# Reading a nanobody interface with arsenate reductase

The target is arsenate reductase (glutaredoxin) from Bacteroidota.

Target sequence: MIIYYNPRCSKCREAKELLEDNKCDFEIRDYLSIPPSKKEIKDLLDKLGVLAYDIIRKKESLFLEKYSDKKYTNTQWIKILSENPILMERPIVVDGEKAVVGRPPVLILDLLNRSKRKK

Starting nanobody, numbered sequentially: QVQLQESGGGLVQPGGSLRLSCAASGFPVSDYLMSWVRQAPGEGREWVSTITRTGGRTYYADSVEGRFTIARDNVKNTLYLLMDSLKSDDTAVYYCARPGDYGVKLGFGYWGQGTQVTVSS

Here is the predicted structure of the unmutated complex.
């Protein structure tokens, strides 16, 4: 189990606490310090079942200034996210072949309801 | 087909109590994370409470914690929200919600029609 995490984001902190309270084994993905590759983002989108545009933080100043009036393909949006990880929505929790955006944070617990927890 | 139908709303004085029900069909409520979400007039939807499948753990928004109780009856396939110490700020349409099956849309994928709760003196 992996959590895409920003410690300055209250939703990320709430999601991490929920995983700890449910005794989940998980790793922190510091996606802002080590940006995800295009391949990592594509794999993440497949697990979420959405397009790259759906996980863009559209109120972010970078988006509003450079990207909000542009039309791009999904492949182009994936590239934009890999180059500008601050645009990626968080938290995202990955468990095997499934992922959930934790907004509200309790939605991450759906991974526990659908995926059998070890133990 | 998945269907959710809320009931039990009404007009109540501040400090009063109500019990909301959500009758589910097309799936067992025991197999899913189930939630209550509310929408006040002119406002966005606000998450209220969640009960998990595993162990039946319960979670509450800060605004309702200690006053509201989420519960589930697997025999009747029904979700409940027991609301105590109601305030005028609790006035809203209350929705029962379930996650979508495969992230077809981010957030909750299935909703009921809602039931109106009005707290007024």
């Amino acid at each position: 189990m992996i959590i895409y995490y920003n410690p300055r984001c209250s939703k990320c902190r709430e999601a991490k606490e929920l995983l700890e309270d449910n005794k989940c084994d998980f790793e922190i993905r510091d996606y802002l310090s080590i940006p995800p590759s295009k391949k990592e983002i594509k794999d993440l989108l497949d697990k979420l079942g959405v397009l790259a545009y759906d996980i863009i933080r559209k109120k972010e100043s970078l988006f509003l200034e450079k990207y909000s009036d542009k039309k791009y393909t999904n492949t182009q949006w994936i590239k934009i996210l890999s180059e500008n990880p601050i645009l990626m929505e968080r938290p995202i929790v990955v468990d095997g072949e499934k992922a959930v955006v934790g907004r509200p944070p309790v939605l991450i617990l759906d991974l526990l309801n659908r995926s059998k927890r070890k133990k | 087909q998945v269907q959710l139908q809320e009931s039990g709303g009404g007009l109540v004085q501040p400090g009063g109590s109500l019990r909301l029900s959500c009758a589910a069909s097309g799936f067992p409520v025991s197999d899913y994370l189930m939630s209550w979400v509310r929408q006040a007039p002119g406002e966005g939807r606000e998450w209220v409470s969640t009960i998990t499948r595993t162990g039946g753990r319960t979670y509450y928004a800060d605004s309702v914690e200690g006053r509201f109780t989420i519960a589930r009856d697997n025999v009747k396939n029904t979700l409940y929200l027991l609301m105590d110490s109601l305030k005028s700020d609790d006035t809203a349409v209350y929705y029962c919600a379930r996650p979508g099956d495969y992230g077809v849309k981010l957030g909750f994928g299935y909703w009921g029609q809602g039931t109106q709760v009005t707290v007024s003196s």

All structures here are computer models, and the binding outcomes drawn from them are predicted rather than measured.

## CDR2 and the target helices

Binder Arg57 hydrogen-bonds to the backbone of target Asp21. What follows from changing Arg57 to Tyr?

Prediction: Computed binding goes down, so the starting design remains the incumbent, the best so far. Tyr57 finds no lasting partner, perhaps because its rigid ring cannot follow arginine's path.

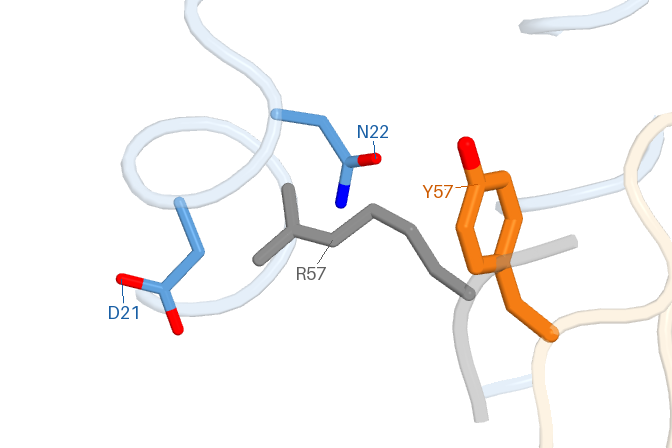
Arg57 to Tyr beside target Asp21 and Asn22, with the old side chain gray, the new one orange and target residues blue. Here and below, any dashes link polar atoms that lie close in one sampled model; some don't hold up in repeat predictions, and the text doesn't count them.

Binder Thr50 rests against target Val106. How does Thr50 to Tyr fare?

Prediction: The variant is a far poorer predicted binder, with no reliable placement on the target. The ring probably needs more room than this site offers.

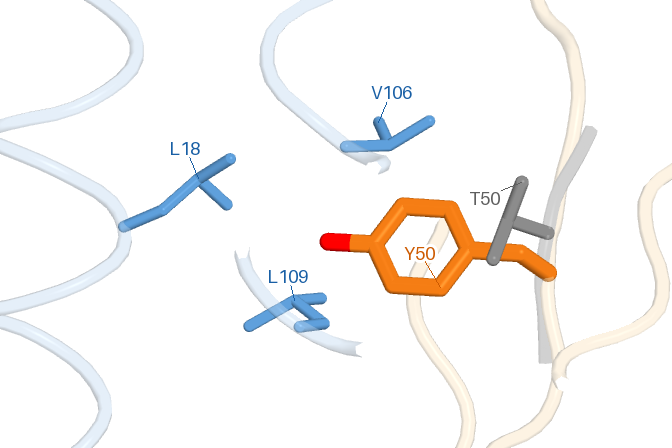
Thr50 to Tyr, with target Leu18, Val106 and Leu109.

## CDR3 and the tip of CDR2

Binder Asp101 grazes target Arg114, while binder Leu106 lies against target Val50, Asp54 and Val101. What about Asp101 to Glu together with Leu106 to Gly?

Prediction: Predicted affinity is essentially unchanged, and the incumbent stays. Glu101 still grazes Arg114, and Gly106 makes no lasting contact. Leucine's packing seems dispensable, unless the two changes offset each other.

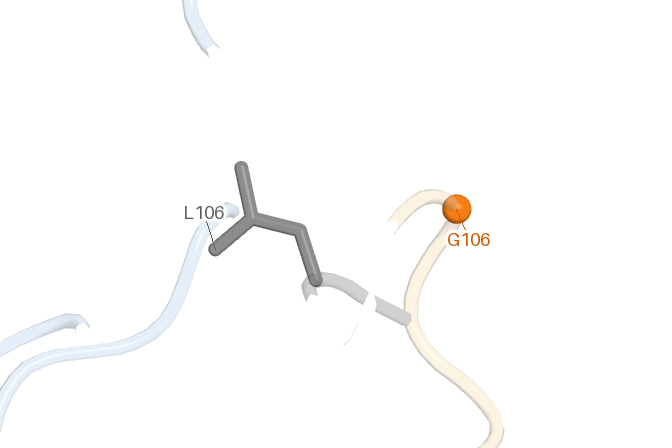
Leu106 to Gly, with the old binder overlaid on the new pose.

Binder Thr54 only brushes target Asn113. What does Thr54 to His do?

Prediction: Predicted affinity is higher, and this variant becomes the incumbent. His54 brushes target Asn113 and Ser115. Next door, binder Arg53 gains a salt bridge with target Asp110 and a hydrogen bond to its backbone, which may outweigh a new closeness to the target's positive Arg114.

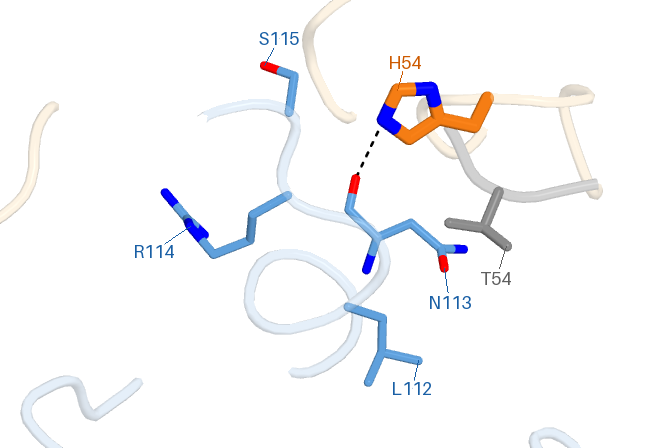
Thr54 to His, with target Leu112, Asn113, Arg114 and Ser115.

Binder Leu106 meets target Val50, Asp54 and Val101, and binder Gly107 skims target Leu107. How do Leu106 to Lys and Gly107 to Asp fare together?

Prediction: Computed binding goes down sharply. The binder shifts, and its Asp101 backbone hydrogen-bonds to target Arg114. Lys106 touches target Val101 and forms a salt bridge with target Glu89, while Asp107 skims Leu107. Placing charges beside nonpolar residues may be costly, though neither change can be blamed alone.

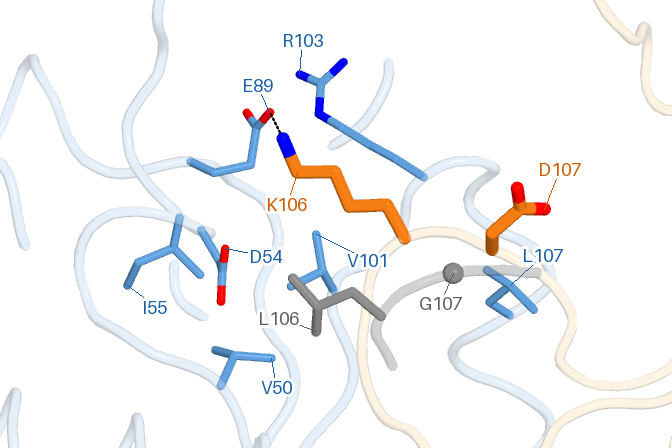
Leu106 to Lys and Gly107 to Asp, with target Val50, Asp54, Glu89, Val101 and Leu107.

Binder Gly55 has no regular partner on the target. What comes of Gly55 to Lys?

Prediction: This is a far better predicted binder and the new incumbent. Lys55 has no regular partner either, so direct contacts do not explain the gain. Binder Arg53 is no longer close to target Arg114, possibly easing repulsion.

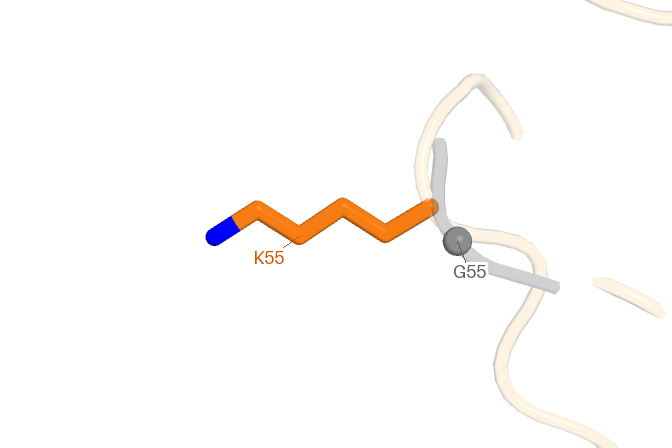
Gly55 to Lys, with no target residue near enough to draw.

Binder Phe108 sits against target Pro104 and Leu107. What happens with Phe108 to Val?

Prediction: By the model, the variant is much less likely to bind. The nanobody shifts, Val108 meets target Val50 instead, and binder Tyr59 loses target Leu18 and Asn22. Despite new backbone hydrogen bonds from binder Gly103 to target Lys47 and Leu48, the ring seems needed to seat the binder.

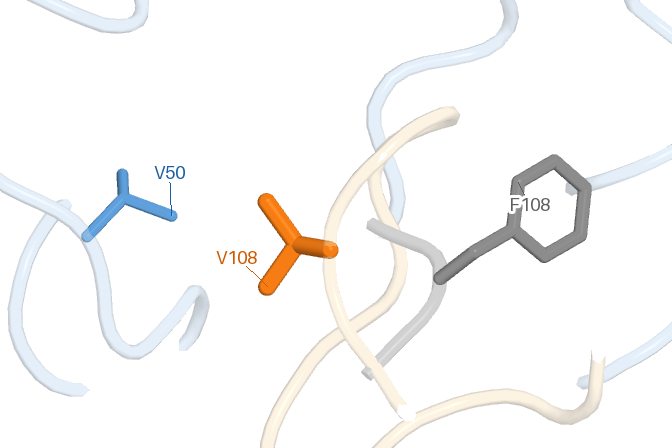
Phe108 to Val near target Val50, with the old binder overlaid on the new pose.

## Along CDR2 and CDR3

In the incumbent, Arg57 hydrogen-bonds to target Asn22. How does Arg57 to Leu compare?

Prediction: Predicted affinity is lower. Leu57 only brushes Asn22, although binder Lys55 now reaches target Asn113. The likely cost is that leucine's side chain cannot hydrogen-bond to this polar patch.

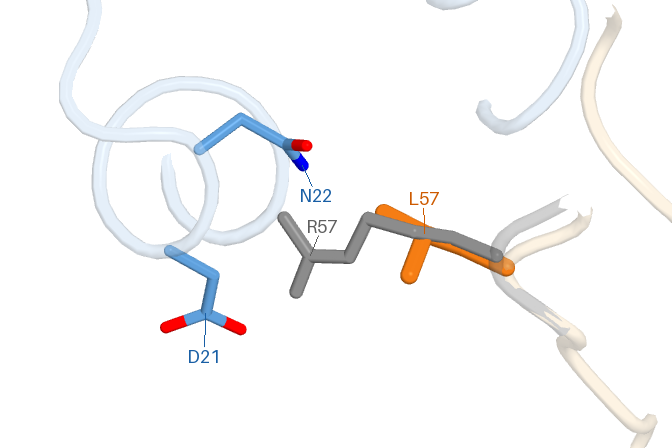
Arg57 to Leu, with target Asp21 and Asn22.

Binder Thr50 still rests on target Val106. What does Thr50 to Leu bring?

Prediction: Computed binding goes down steeply, and no dependable complex emerges. Leucine suits valine chemically, so this result, like tyrosine's, suggests a limit on size.

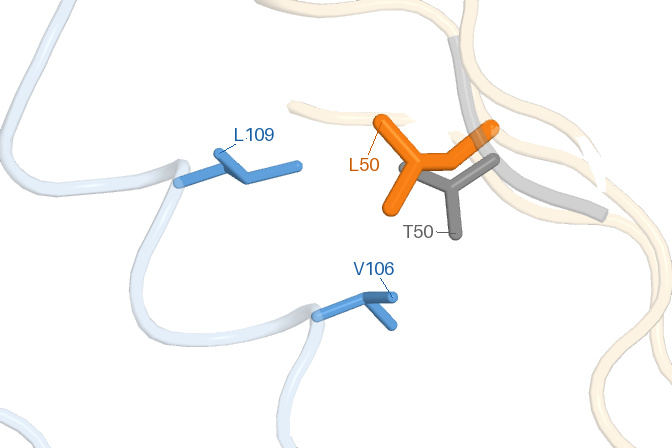
Thr50 to Leu, with target Val106 and Leu109.

Binder Arg53 forms a salt bridge with target Asp110, hydrogen-bonds to the target backbone at Asp110 and Leu112, and touches Asn113. Binder Tyr102 bonds to the backbone of target Asp46 and lies on target Leu48 and Gly49. What about Arg53 to Glu with Tyr102 to His?

Prediction: The pair makes a much poorer predicted binder. Glu53 keeps Asn113 but puts negative charge beside Asp110, and His102 merely grazes target Leu48 and Arg114. Binder Arg57 and Tyr59 both lose their bonds to target Asn22. Repulsion and lost packing could each contribute.

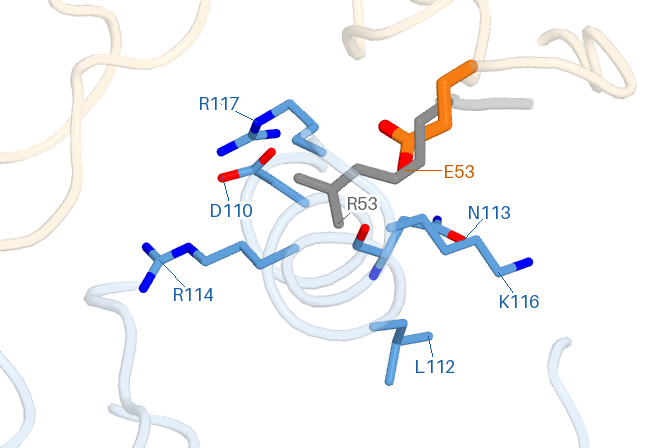
Arg53 to Glu, with target Asp110, Leu112, Asn113 and Arg114.

Binder Gly103 skims target Leu48 and Gly49, while binder Phe108 covers target Pro104 and Leu107. How does Gly103 to Asn fare alongside Phe108 to Val?

Prediction: Predicted affinity is far lower, and the binder's position is uncertain. Val108 is already damaging alone, so this says little about Asn103.

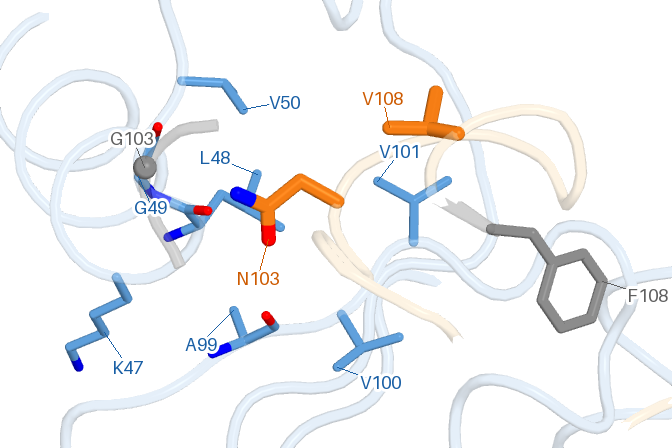
Gly103 to Asn and Phe108 to Val, overlaid on the earlier pose near target Leu48, Gly49 and Val50.

Binder Gly107 lightly touches target Leu107, which binder Phe108 contacts along with target Pro104. What follows from Gly107 to His plus Phe108 to Ile?

Prediction: The model finds this variant far less likely to bind and gives it no trustworthy placement. Losing the phenyl ring, losing glycine's flexibility, or both may be responsible.

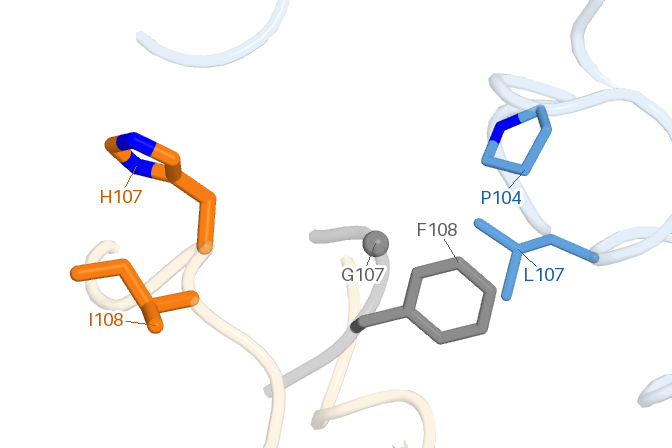
Gly107 to His and Phe108 to Ile, overlaid on the earlier pose near target Pro104 and Leu107.

## Around target Asp21 and Asn113

Binder Arg57 bonds to target Asn22, and binder Val104 grazes target Gly49. What do Arg57 to Lys and Val104 to Thr do together?

Prediction: Computed binding goes up, and both changes join the incumbent. Lys57 forms a salt bridge with target Asp21, while Thr104 grazes target Gly49 and Val50. Binder Tyr59 gains a hydrogen bond to Asp21, and binder Lys55 meets target Asn113. The bonds to Asp21 are a plausible cause, but neither change is tested alone.

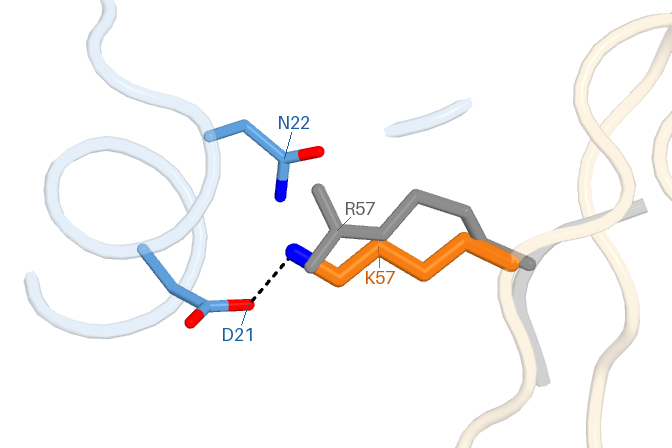
Arg57 to Lys, with target Asp21 and Asn22.

Binder Tyr59 lies against target Leu18 and Leu109 and hydrogen-bonds to target Asp21 and Asn22. How does Tyr59 to Met compare?

Prediction: It is a far poorer predicted binder. Met59 contacts target Leu18 and Val106 but makes neither hydrogen bond, and binder Lys57 loses its salt bridge. Tyrosine's hydroxyl probably helps organize this polar cluster.

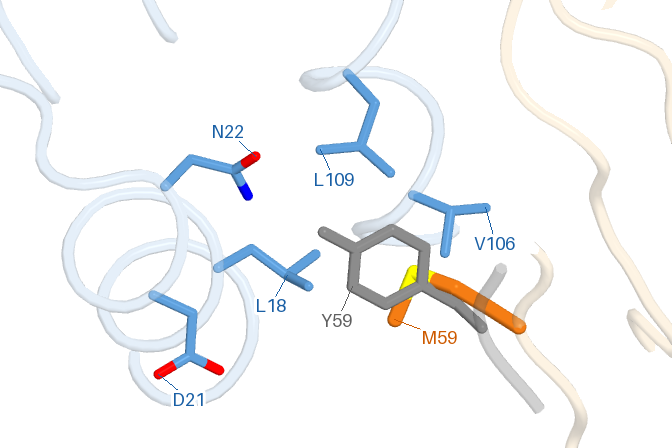
Tyr59 to Met, with target Leu18, Asp21, Asn22, Val106 and Leu109.

Binder His54 now rests on target Asn113 and Lys116, and binder Phe108 on target Pro104 and Leu107. What comes of His54 to Trp with Phe108 to Leu?

Prediction: Predicted affinity is lower. Trp54 spreads across target Asn113 through Lys116, but Leu108 keeps only Leu107, and binder Lys57 and Tyr59 lose their bonds to target Asp21. The broader contact apparently fails to repay these losses, though either change could be at fault.

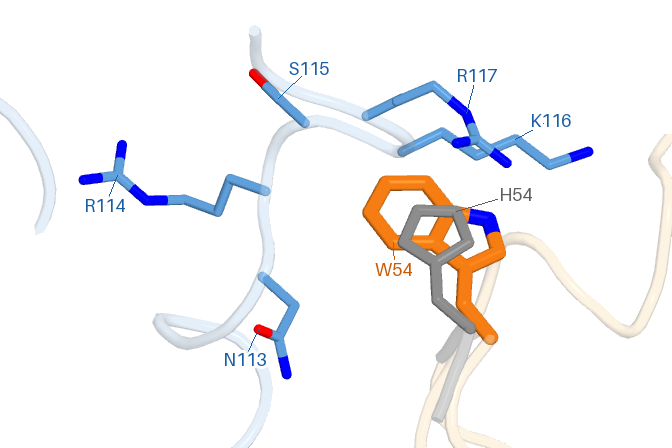
His54 to Trp, with target Asn113, Arg114, Ser115 and Lys116.

Binder Lys57 pairs its charge with target Asp21. What happens with Lys57 to Tyr?

Prediction: Computed binding goes down by a wide margin. Tyr57 holds no lasting contact, and binder Arg53, Lys55 and Tyr59 each lose an interaction. Together with the earlier tyrosine and leucine variants, this suggests that position 57 needs a flexible, positive side chain.

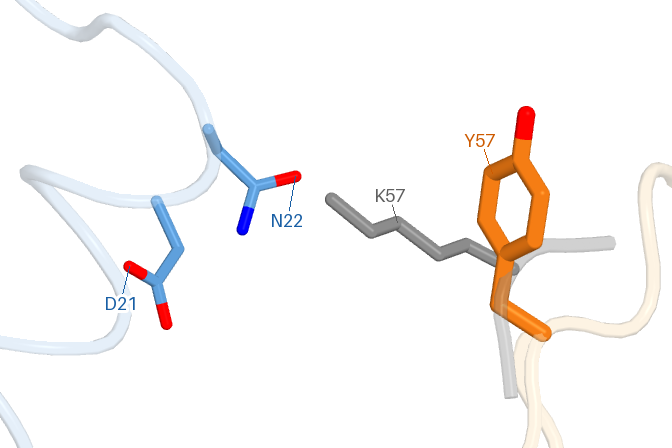
Lys57 to Tyr, with target Asp21 and Asn22.

## The whole interface

The best design carries Thr54 to His, Gly55 to Lys, Arg57 to Lys and Val104 to Thr. Its predicted affinity is far higher than the starting design's, and its interface is modelled with confidence.

Final sequence: QVQLQESGGGLVQPGGSLRLSCAASGFPVSDYLMSWVRQAPGEGREWVSTITRHKGKTYYADSVEGRFTIARDNVKNTLYLLMDSLKSDDTAVYYCARPGDYGTKLGFGYWGQGTQVTVSS

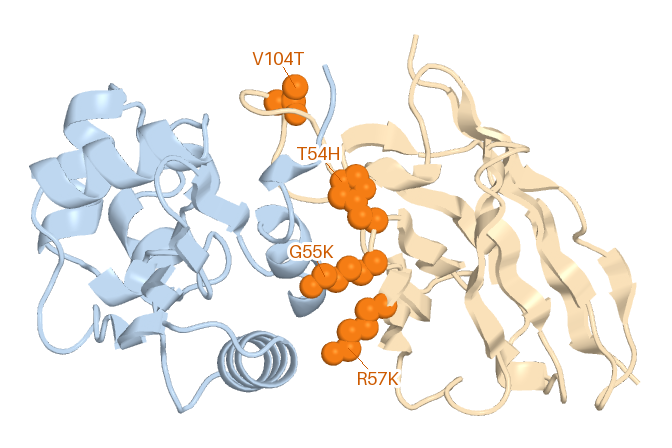
The final complex, with the target pale blue, the binder pale orange and side chains that differ from the start as orange spheres.

The predictions favor a binder that covers the target's nonpolar Pro104, Val106, Leu107 and Leu109, using a small Thr50, an aromatic Phe108 and a Tyr59 that both packs and hydrogen-bonds. Binder Leu33, Trp47 and Pro99 also lie on this patch but are untested. On either side, the models favor positive residues facing acidic ones: binder Arg53 at target Asp110, and binder Lys57 at target Asp21. Binder His54 and Lys55 help too, perhaps indirectly, whereas Leu106 appears less important than its contacts suggest.

The predictions disfavor bulk at binder position 50, uncharged replacements at 57, and loss of the ring at 59 or 108. On the evidence of paired changes only, they also argue against an acid at 53 and charges at 106 and 107.